Nanobody mutations against an XRE-family transcriptional regulator from Leifsonia

Target, an XRE-family helix-turn-helix protein from Leifsonia (possibly one domain of it): MEVAMSLVARIDSPESLGRAIEQARLLRGLSQRELARMLGTDQKYVWELENGKSTVAIQRLLRASDLLGVTLLAELDEKGTDQ

Starting binder, a nanobody of 126 residues: QVQLQESGGGLVQAGGSLRLSCAASERTSNIKATGWFRQGPGKEREFAAAIDWSEILFYYADSVKGRFTISRDNDKNTVYLQMNSLKPDDTAVYYCAATEKEPRYFRSFIYNLDYWGQGTQVTVSS

Modelled complex:
């Protein structure tokens, strides 16, 4: 029993953003090292990002979205492209 | 041991709406995700929607995306499935299911649910 499906993440915190990135990486079958290489950084940075590391700018953007009633959603493609 | 009870099924005209409820027994602190599955006449049970314990991740089968919305009420240990724009093809027995495992690998967790309800019938007429 296999159906096509979508994963949607509600982004309201650095943690939820990191969780969405982790899921998107896993959907493409990438290790943290592989994503780090594509970003030009190291695995530690990717790990921190996926665990909710953020900046003041990100925190303020999320706070403003909440105050203004903006719901941020990430829709993740189950099948990534091999490019 | 978690017991799940579905409610809210019934007969509705095409284009109509229903809201299904899945109430968990008194203790749900270890539940990490809850979802809805359905089995139409002569078909195998299929995934419809799921939500994780943090309400961050929402999963929808493409056949229901945009029409069904899953949500959770932590105060009542209840997960809801709001079904809008219903079609005759949505006719099925709808089952609530839940897991105590973190839904880390999204596809594998929907095939490894720990607890299942008894089902509620939804019939969509023309």
């Amino acid at each position: 029993m296999e159906v096509a499906m979508s994963l949607v993440a509600r982004i309201d915190s650095p943690e939820s953003l990191g969780r969405a990135i982790e899921q998107a990486r896993l959907l493409r079958g990438l290790s943290q090292r592989e994503l780090a290489r594509m970003l030009g950084t190291d695995q530690k940075y990717v790990w921190e990002l996926e665990n909710g590391k953020s900046t003041v700018a990100i925190q303020r953007l999320l706070r403003a979205s909440d105050l203004l009633g903006v719901t941020l959603l990430a829709e993740l493609d189950e099948k990534g492209t091999d490019q | 041991q978690v017991q799940l009870q579905e409610s809210g099924g019934g007969l509705v005209q095409a284009g109509g709406s229903l809201r299904l409820s899945c109430a968990a027994s008194e203790r749900t602190s270890n539940i990490k995700a809850t979802g809805w599955f359905r089995q139409g006449p002569g078909k195998e049970r299929e995934f419809a929607a799921a939500i994780d314990w943090s309400e961050i991740l929402f999963y929808y089968a493409d056949s229901v995306k945009g029409r069904f919305t899953i949500s959770r009420d932590n105060d009542k240990n209840t997960v809801y499935l709001q079904m809008n724009s219903l079609k005759p093809d949505d006719t099925a027995v709808y089952y609530c299911a839940a897991t105590e495992k973190e839904p880390r690998y999204f596809r594998s967790f929907i095939y490894n649910l720990d607890y299942w309800g008894q089902g509620t019938q939804v019939t969509v007429s023309s």

Residues are numbered sequentially along each chain as shown, so the nanobody numbers follow no antibody scheme. Every structure and every outcome described here is computed, and none of it is laboratory evidence of binding.

Helix-turn-helix domains of this family typically bind DNA. The modelled site combines the target's first strand, Met5 to Arg10, and the loop before it with one face of a helix running from Ser16 to Leu27; Glu75 and Glu78 add negative charge at the edge. In the starting model, binder residues Ile56, Phe58, Tyr60 and Asp62 pair backbone to backbone with target Arg10, Val8, Ser6 and Ala4. Binder Leu57 sits between strand and helix, binder Asp52 forms a salt bridge with target Arg19, and the CDR3 residues 104 to 111 cover Met5, Gln23, Leu26 and the edge near Glu78.

1. The first mutant carries p.Leu57Asn + p.Pro103Ile + p.Tyr105Arg + p.Tyr111Val. In the parent, Leu57 contacts target Leu7, Ala9, Arg19 and Gln23, Tyr105 rests on Leu26, Tyr111 hydrogen-bonds to the backbone of Met1, and Pro103 only grazes Arg19. The mutant is predicted to bind worse, and the parent stays. The model finds no reliable placement for it, so new contacts cannot be read. One plausible factor is polar Asn57 replacing a greasy side chain beside Leu7 and Ala9, though four mutations changed together.

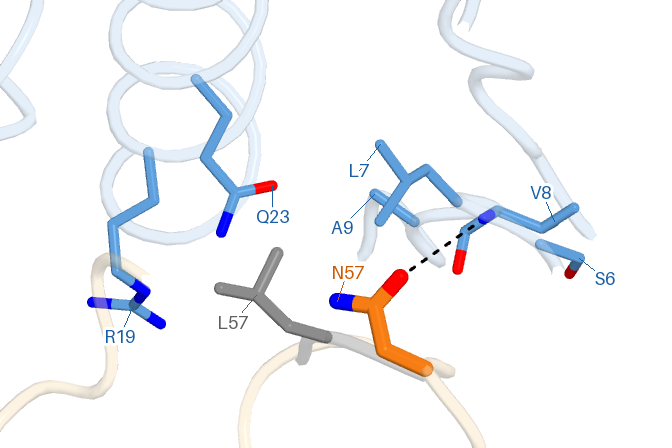
Close-up of p.Leu57Asn, with the old side chain gray, the new one orange and the target's residues blue, among them Leu7, Ala9, Arg19 and Gln23. Throughout, dashed lines are the polar contacts of just the one model drawn; the text follows the consensus of the predictions, so the two can differ.

2. The next mutant, again from the starting design, is p.Arg104Tyr + p.Phe106Tyr. Arg104 makes a backbone hydrogen bond to target Gln23, and Phe106 lies against Met5. Predicted binding is unchanged, so the parent is kept. Tyr104 loses the hydrogen bond and has only slight contact with Gln23 and Leu26, while Tyr106 keeps Met5 and adds Leu7 and Leu27. The wider contact of the aromatic Tyr106 may offset the loss at 104.

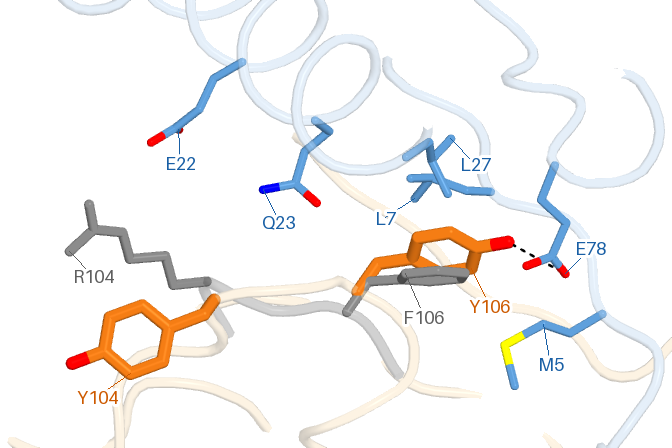
Close-up of p.Arg104Tyr and p.Phe106Tyr near target Met5, Leu7, Gln23 and Leu27.

3. This mutant combines p.Glu55Tyr + p.Ile56Glu + p.Leu57Ile + p.Pro103Met. Glu55 has no steady contact; Ile56 pairs with the backbone of target Arg10 and covers Ser16 and Arg19; Leu57 and Pro103 are as described above. It ranks level with the parent, which is retained. Tyr55 now covers Glu15, Ser16 and Arg19, and Met103 gains a backbone hydrogen bond to Arg19. Glu56 loses its pairing, Ile57 loses Gln23, and Tyr111 drops its bond to Met1. The gains and losses plausibly cancel.

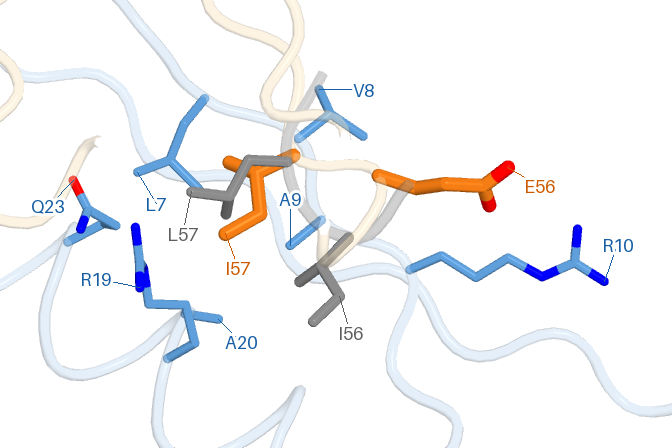
Close-up of p.Ile56Glu and p.Leu57Ile near target Leu7, Ala9, Arg10 and Arg19.

4. A single mutation, p.Phe106Met, replaces the aromatic ring that lies against target Met5. Predicted binding is again unchanged, and the parent stays. Met106 gives up Met5 but makes a backbone hydrogen bond to Gln23. Nearby, Tyr105 reaches Leu27, while Tyr111 loses its bond to the backbone of Met1. Met is flexible and still hydrophobic, which may be why the swap is tolerated.

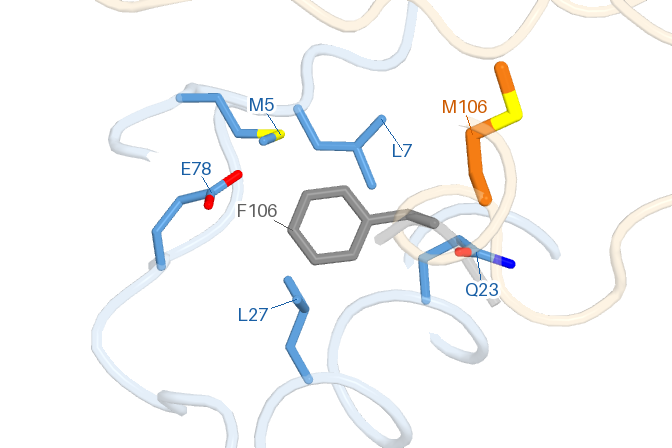
Close-up of p.Phe106Met near target Met5, Leu7, Gln23 and Leu27.

5. Here the mutations are p.Phe58Thr + p.Arg107Lys. Phe58 pairs with and covers target Val8; Arg107 forms salt bridges with Glu2 and Glu78, contacts Met5 and hydrogen-bonds to the backbone of Val3. The mutant ranks about equal to the parent, which is not replaced. The binder shifts on the target: Thr58 loses its pairing, and Tyr60 now pairs with Val8 instead of Ser6. Lys107 keeps only Glu78, as its retained positive charge would allow.

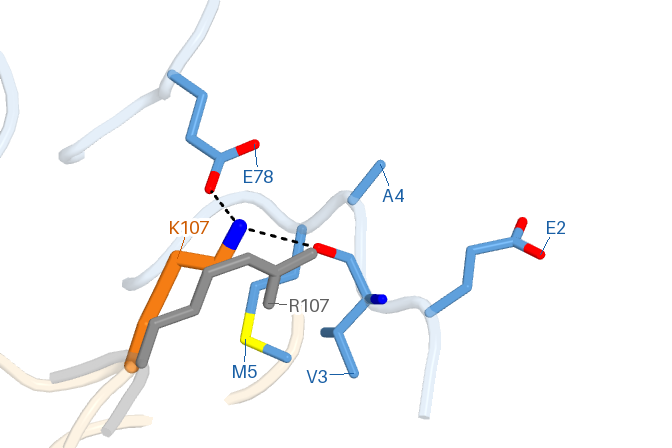
Close-up of p.Arg107Lys near target Glu2, Val3, Met5 and Glu78.

6. The starting design now receives p.Leu57Phe + p.Tyr105Arg. Leu57 contacts Leu7, Ala9, Arg19 and Gln23 of the target, and Tyr105 rests on Leu26. This mutant is predicted to bind better and becomes the new parent. Phe57 keeps all four neighbors and adds Ala20; Phe106 gains Leu7, Arg105 has only slight contact with Leu26, and the salt bridge from Asp52 to Arg19 disappears. The larger aromatic side chain probably fills the space between strand and helix better, though the two mutations are not separated.

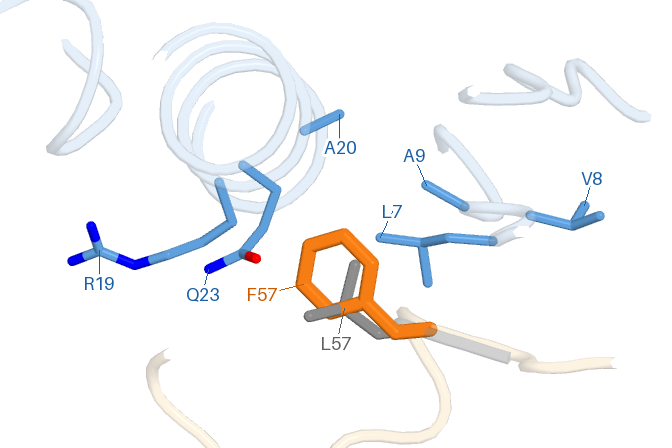
Close-up of p.Leu57Phe near target Leu7, Ala9, Arg19, Ala20 and Gln23.

7. On the new parent come p.Phe58Val + p.Phe106Leu. Phe58 pairs with and covers target Val8, while Phe106 touches Met5, Ser6, Leu7, Leu27 and Glu78. Predicted binding is reduced, and the parent stands. No trustworthy arrangement emerges for the mutant, so the contacts do not explain the drop or show which mutation matters more.

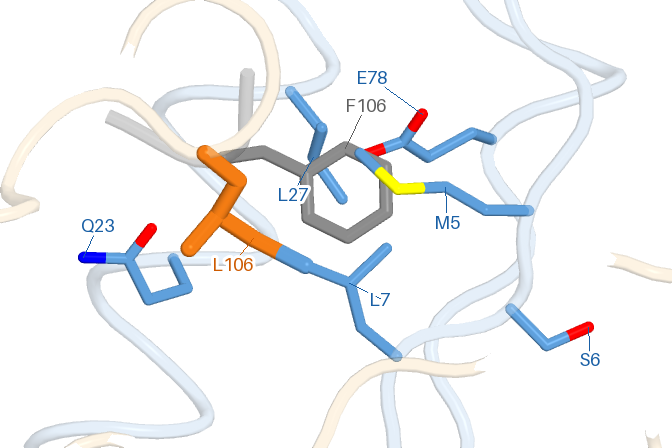
Close-up of p.Phe106Leu near target Met5, Leu7, Leu27 and Glu78.

8. Four mutations enter together: p.Phe58Met + p.Tyr59Met + p.Arg107Pro + p.Ser108Asp. Phe58 pairs with target Val8, Tyr59 touches Leu7, Arg107 reaches Val3, Met5 and Glu78, and Ser108 has no steady contact. The mutant ranks far higher and becomes the parent. Met58 keeps the pairing, Met59 adds Met5, and Pro107 covers Leu7 and Leu27. Arg105 now forms the salt bridge with Glu78, Arg104 contacts Leu26, and Phe106 trades several contacts for a backbone hydrogen bond to Gln23. More hydrophobic contact, with the Glu78 charge still answered, is a likely reason; no single mutation can claim it.

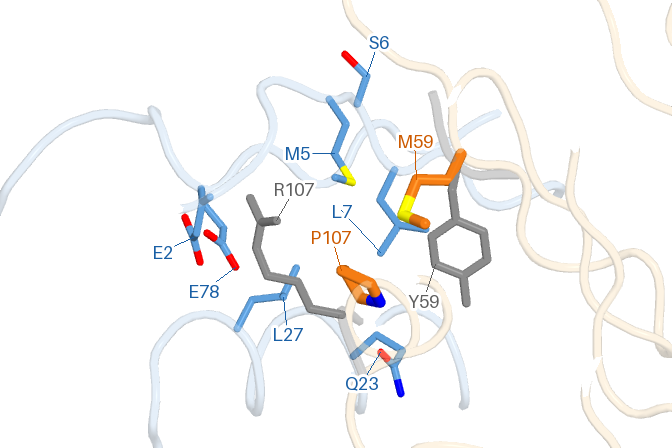
Close-up of p.Tyr59Met and p.Arg107Pro near target Met5, Leu7, Leu27 and Glu78.

9. The pair p.Ser54Asp + p.Phe57Glu follows. Ser54 has no steady contact, and Phe57 fills the space among target Leu7, Ala9, Arg19, Ala20 and Gln23. The mutant is predicted to bind far worse, so the parent is kept. The model does not settle on a dependable placement. A charged Glu57 is probably unwelcome beside Leu7, Ala9 and Ala20, even with Arg19 close by.

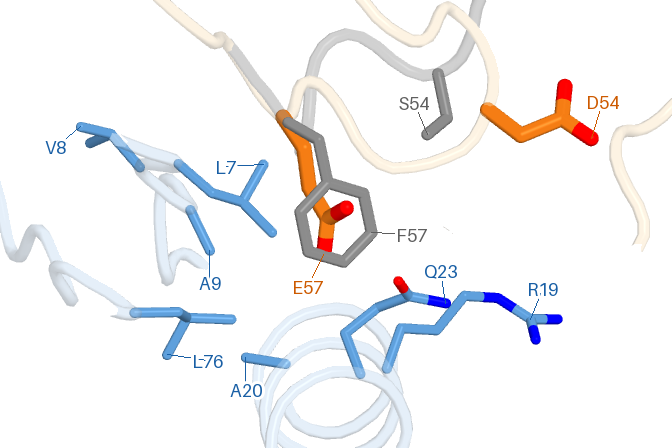
Close-up of p.Ser54Asp and p.Phe57Glu, laid onto the earlier design's placement, near target Leu7, Ala9, Arg19 and Gln23.

10. This mutant has p.Arg104Gly + p.Pro107Phe + p.Ile110Leu + p.Tyr111Trp. Arg104 makes a backbone hydrogen bond to target Gln23 and contacts Leu26, with the like charge of Arg25 close by; Pro107 covers Leu7 and Leu27, Ile110 touches Met5, and Tyr111 only brushes Met1. It ranks lower, and the parent remains. Gly104 keeps the hydrogen bond but loses Leu26, and Phe107 exchanges Leu7 for Met5 and Glu78. Leu110 still touches Met5, and Trp111 finds no steady partner. Lost side-chain contact at 104 may contribute, but the mutations are not separated.

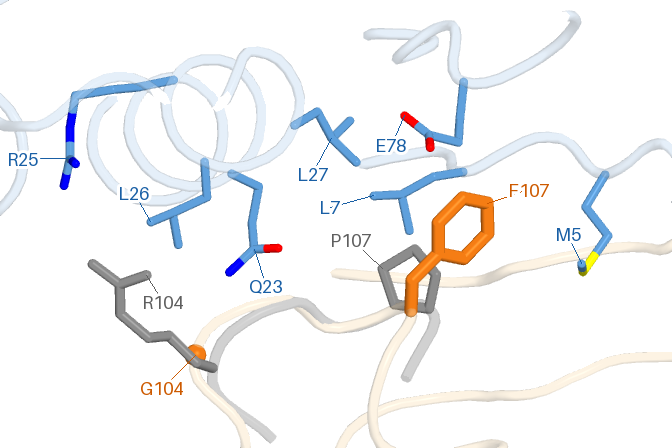
Close-up of p.Arg104Gly and p.Pro107Phe near target Met5, Gln23, Leu26 and Leu27.

11. p.Phe106Met is now tried alone on the current parent, where Phe106 contacts target Leu7 and makes a backbone hydrogen bond to Gln23. Predicted binding is improved, and this mutant becomes the parent. Met106 keeps both interactions and also lays its side chain against Gln23. Its flexibility may suit the rearranged CDR3; the same swap made no difference in the starting design.

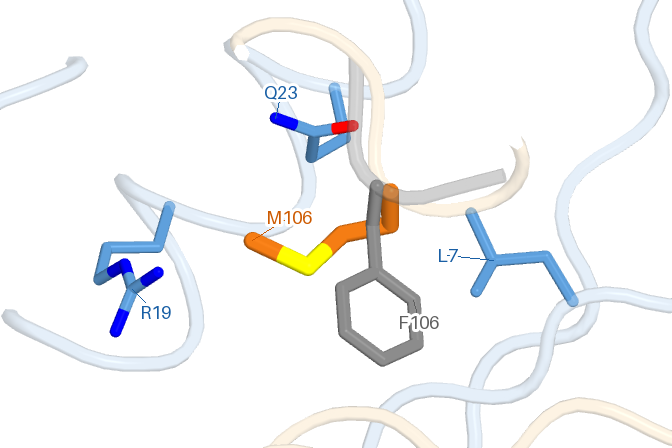
Close-up of p.Phe106Met near target Leu7, Arg19 and Gln23.

12. Another single mutation, p.Phe57Met, changes the residue lying among target Leu7, Ala9, Arg19, Ala20 and Gln23. The mutant is predicted to bind far worse and is set aside. Met57 loses only Ala20 directly, but the hydrogen bond from Ser54 to Arg19 goes, as do the contacts of Met106 with Gln23 and Ile110 with Met5. Met lacks the aromatic ring, and that probably leaves the space less well filled.

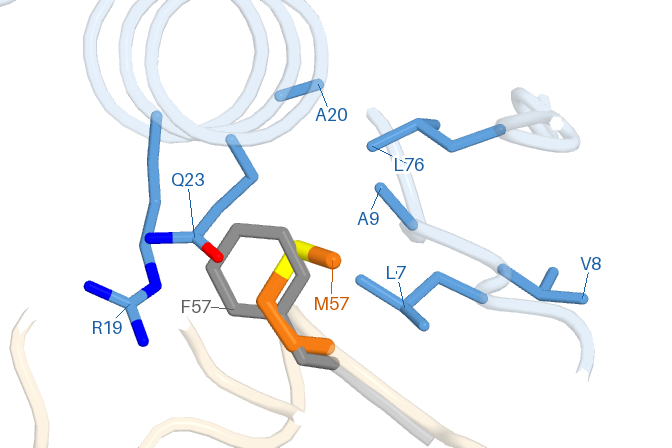
Close-up of p.Phe57Met near target Leu7, Ala9, Arg19, Ala20 and Gln23.

13. Next are p.Lys32Tyr + p.Met59Tyr + p.Glu102Lys + p.Asn112Thr. Lys32 and Asn112 have no steady contact, Met59 covers target Met5 and Leu7, and Glu102 forms a salt bridge with Arg19. Predicted binding is greatly reduced, leaving the parent in place. Tyr59 keeps both neighbors, but Lys102 puts a positive charge near Arg19, and the bond from Ser54 to Arg19 is lost. Charge repulsion is a likely contributor, though not an isolated one.

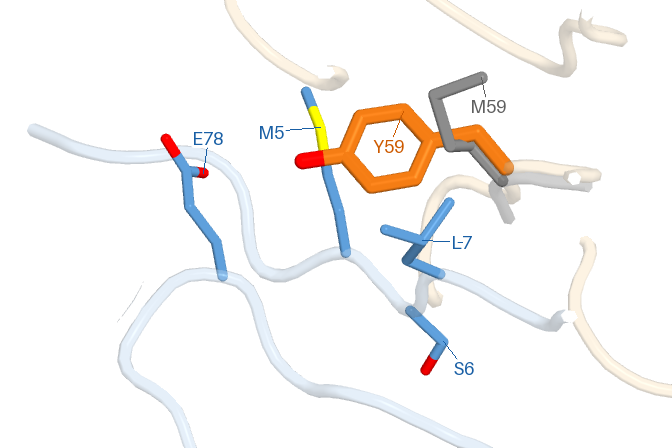
Close-up of p.Met59Tyr near target Met5, Ser6, Leu7 and Glu78.

14. The mutant p.Ile56Val + p.Met59Tyr alters Ile56, which pairs with target Arg10 and covers Ser16 and Arg19, and Met59, which covers Met5 and Leu7. It ranks far lower, and the parent is unchanged. Val56 keeps the pairing but loses Ser16 and Arg19, Tyr59 loses Met5, and the bonds from Ser54 and Glu102 to Arg19 vanish. The smaller Val probably covers less of the helix; the share owed to each mutation is unknown.

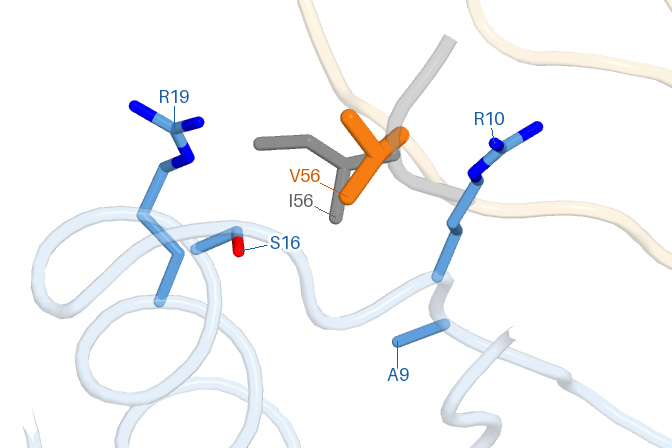
Close-up of p.Ile56Val near target Ala9, Arg10, Ser16 and Arg19.

15. p.Tyr111Thr replaces a side chain that only skims target Met1 and Val3. The mutant ranks on a par with the parent, which is kept. Thr111 has no steady contact, and small contacts of Pro107 with Leu7 and Ile110 with Val3 are lost. Since Tyr111 contributes little contact here, its removal plausibly costs little.

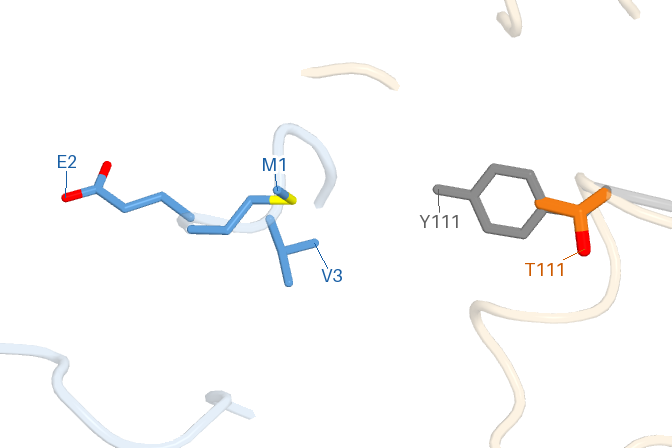
Close-up of p.Tyr111Thr near target Met1, Glu2 and Val3.

16. p.Ser54Asp + p.Glu102Asp changes two residues facing target Arg19: Ser54 hydrogen-bonds to it, and Glu102 forms a salt bridge with it. Predicted binding stays the same, and the parent is retained. Asp54 takes over the salt bridge while the shorter Asp102 loses contact. One acidic partner for Arg19 replaces another, which fits the even result.

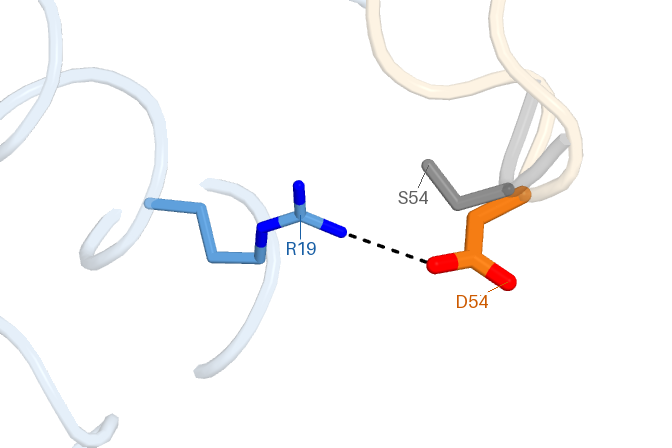
Close-up of p.Ser54Asp near target Arg19.

The best design is therefore the mutant from paragraph 11, predicted to bind far better than the starting nanobody: QVQLQESGGGLVQAGGSLRLSCAASERTSNIKATGWFRQGPGKEREFAAAIDWSEIFMMYADSVKGRFTISRDNDKNTVYLQMNSLKPDDTAVYYCAATEKEPRRMPDFIYNLDYWGQGTQVTVSS

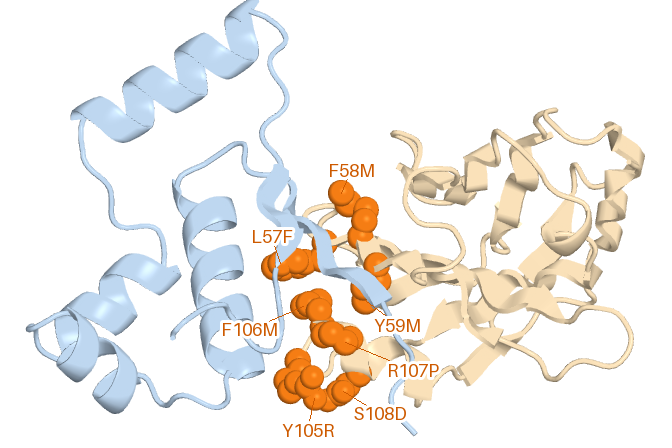
The whole final complex, with the target pale blue, the binder pale orange and the side chains that differ from the start shown as orange spheres.

What this target wants, as far as the predictions go, is a binder strand along Ala4 to Arg10 with hydrophobic side chains reaching the neighboring helix. Position 57 is the clearest case: Phe is favored, Met alone is far worse, and the mutants carrying Asn or Glu there also fall. Position 56 favors Ile over Val, though Val was tried only alongside a change at 59. Met at 58 and 59 and Pro at 107 arrived together in a much better mutant; both mutants that return 59 to Tyr rank far lower, but each carries other mutations. At 106, Met helps once those changes are present.

Charge matters at the rim. Target Arg19 favors an acidic partner, from Glu102 or perhaps Asp54, and a Lys at 102 is best avoided. Target Glu78 can be met by Arg105, and Glu75 by Lys65. Polar or charged side chains at 57 look like the main thing to avoid, while position 111 appears free to vary, at least to Thr.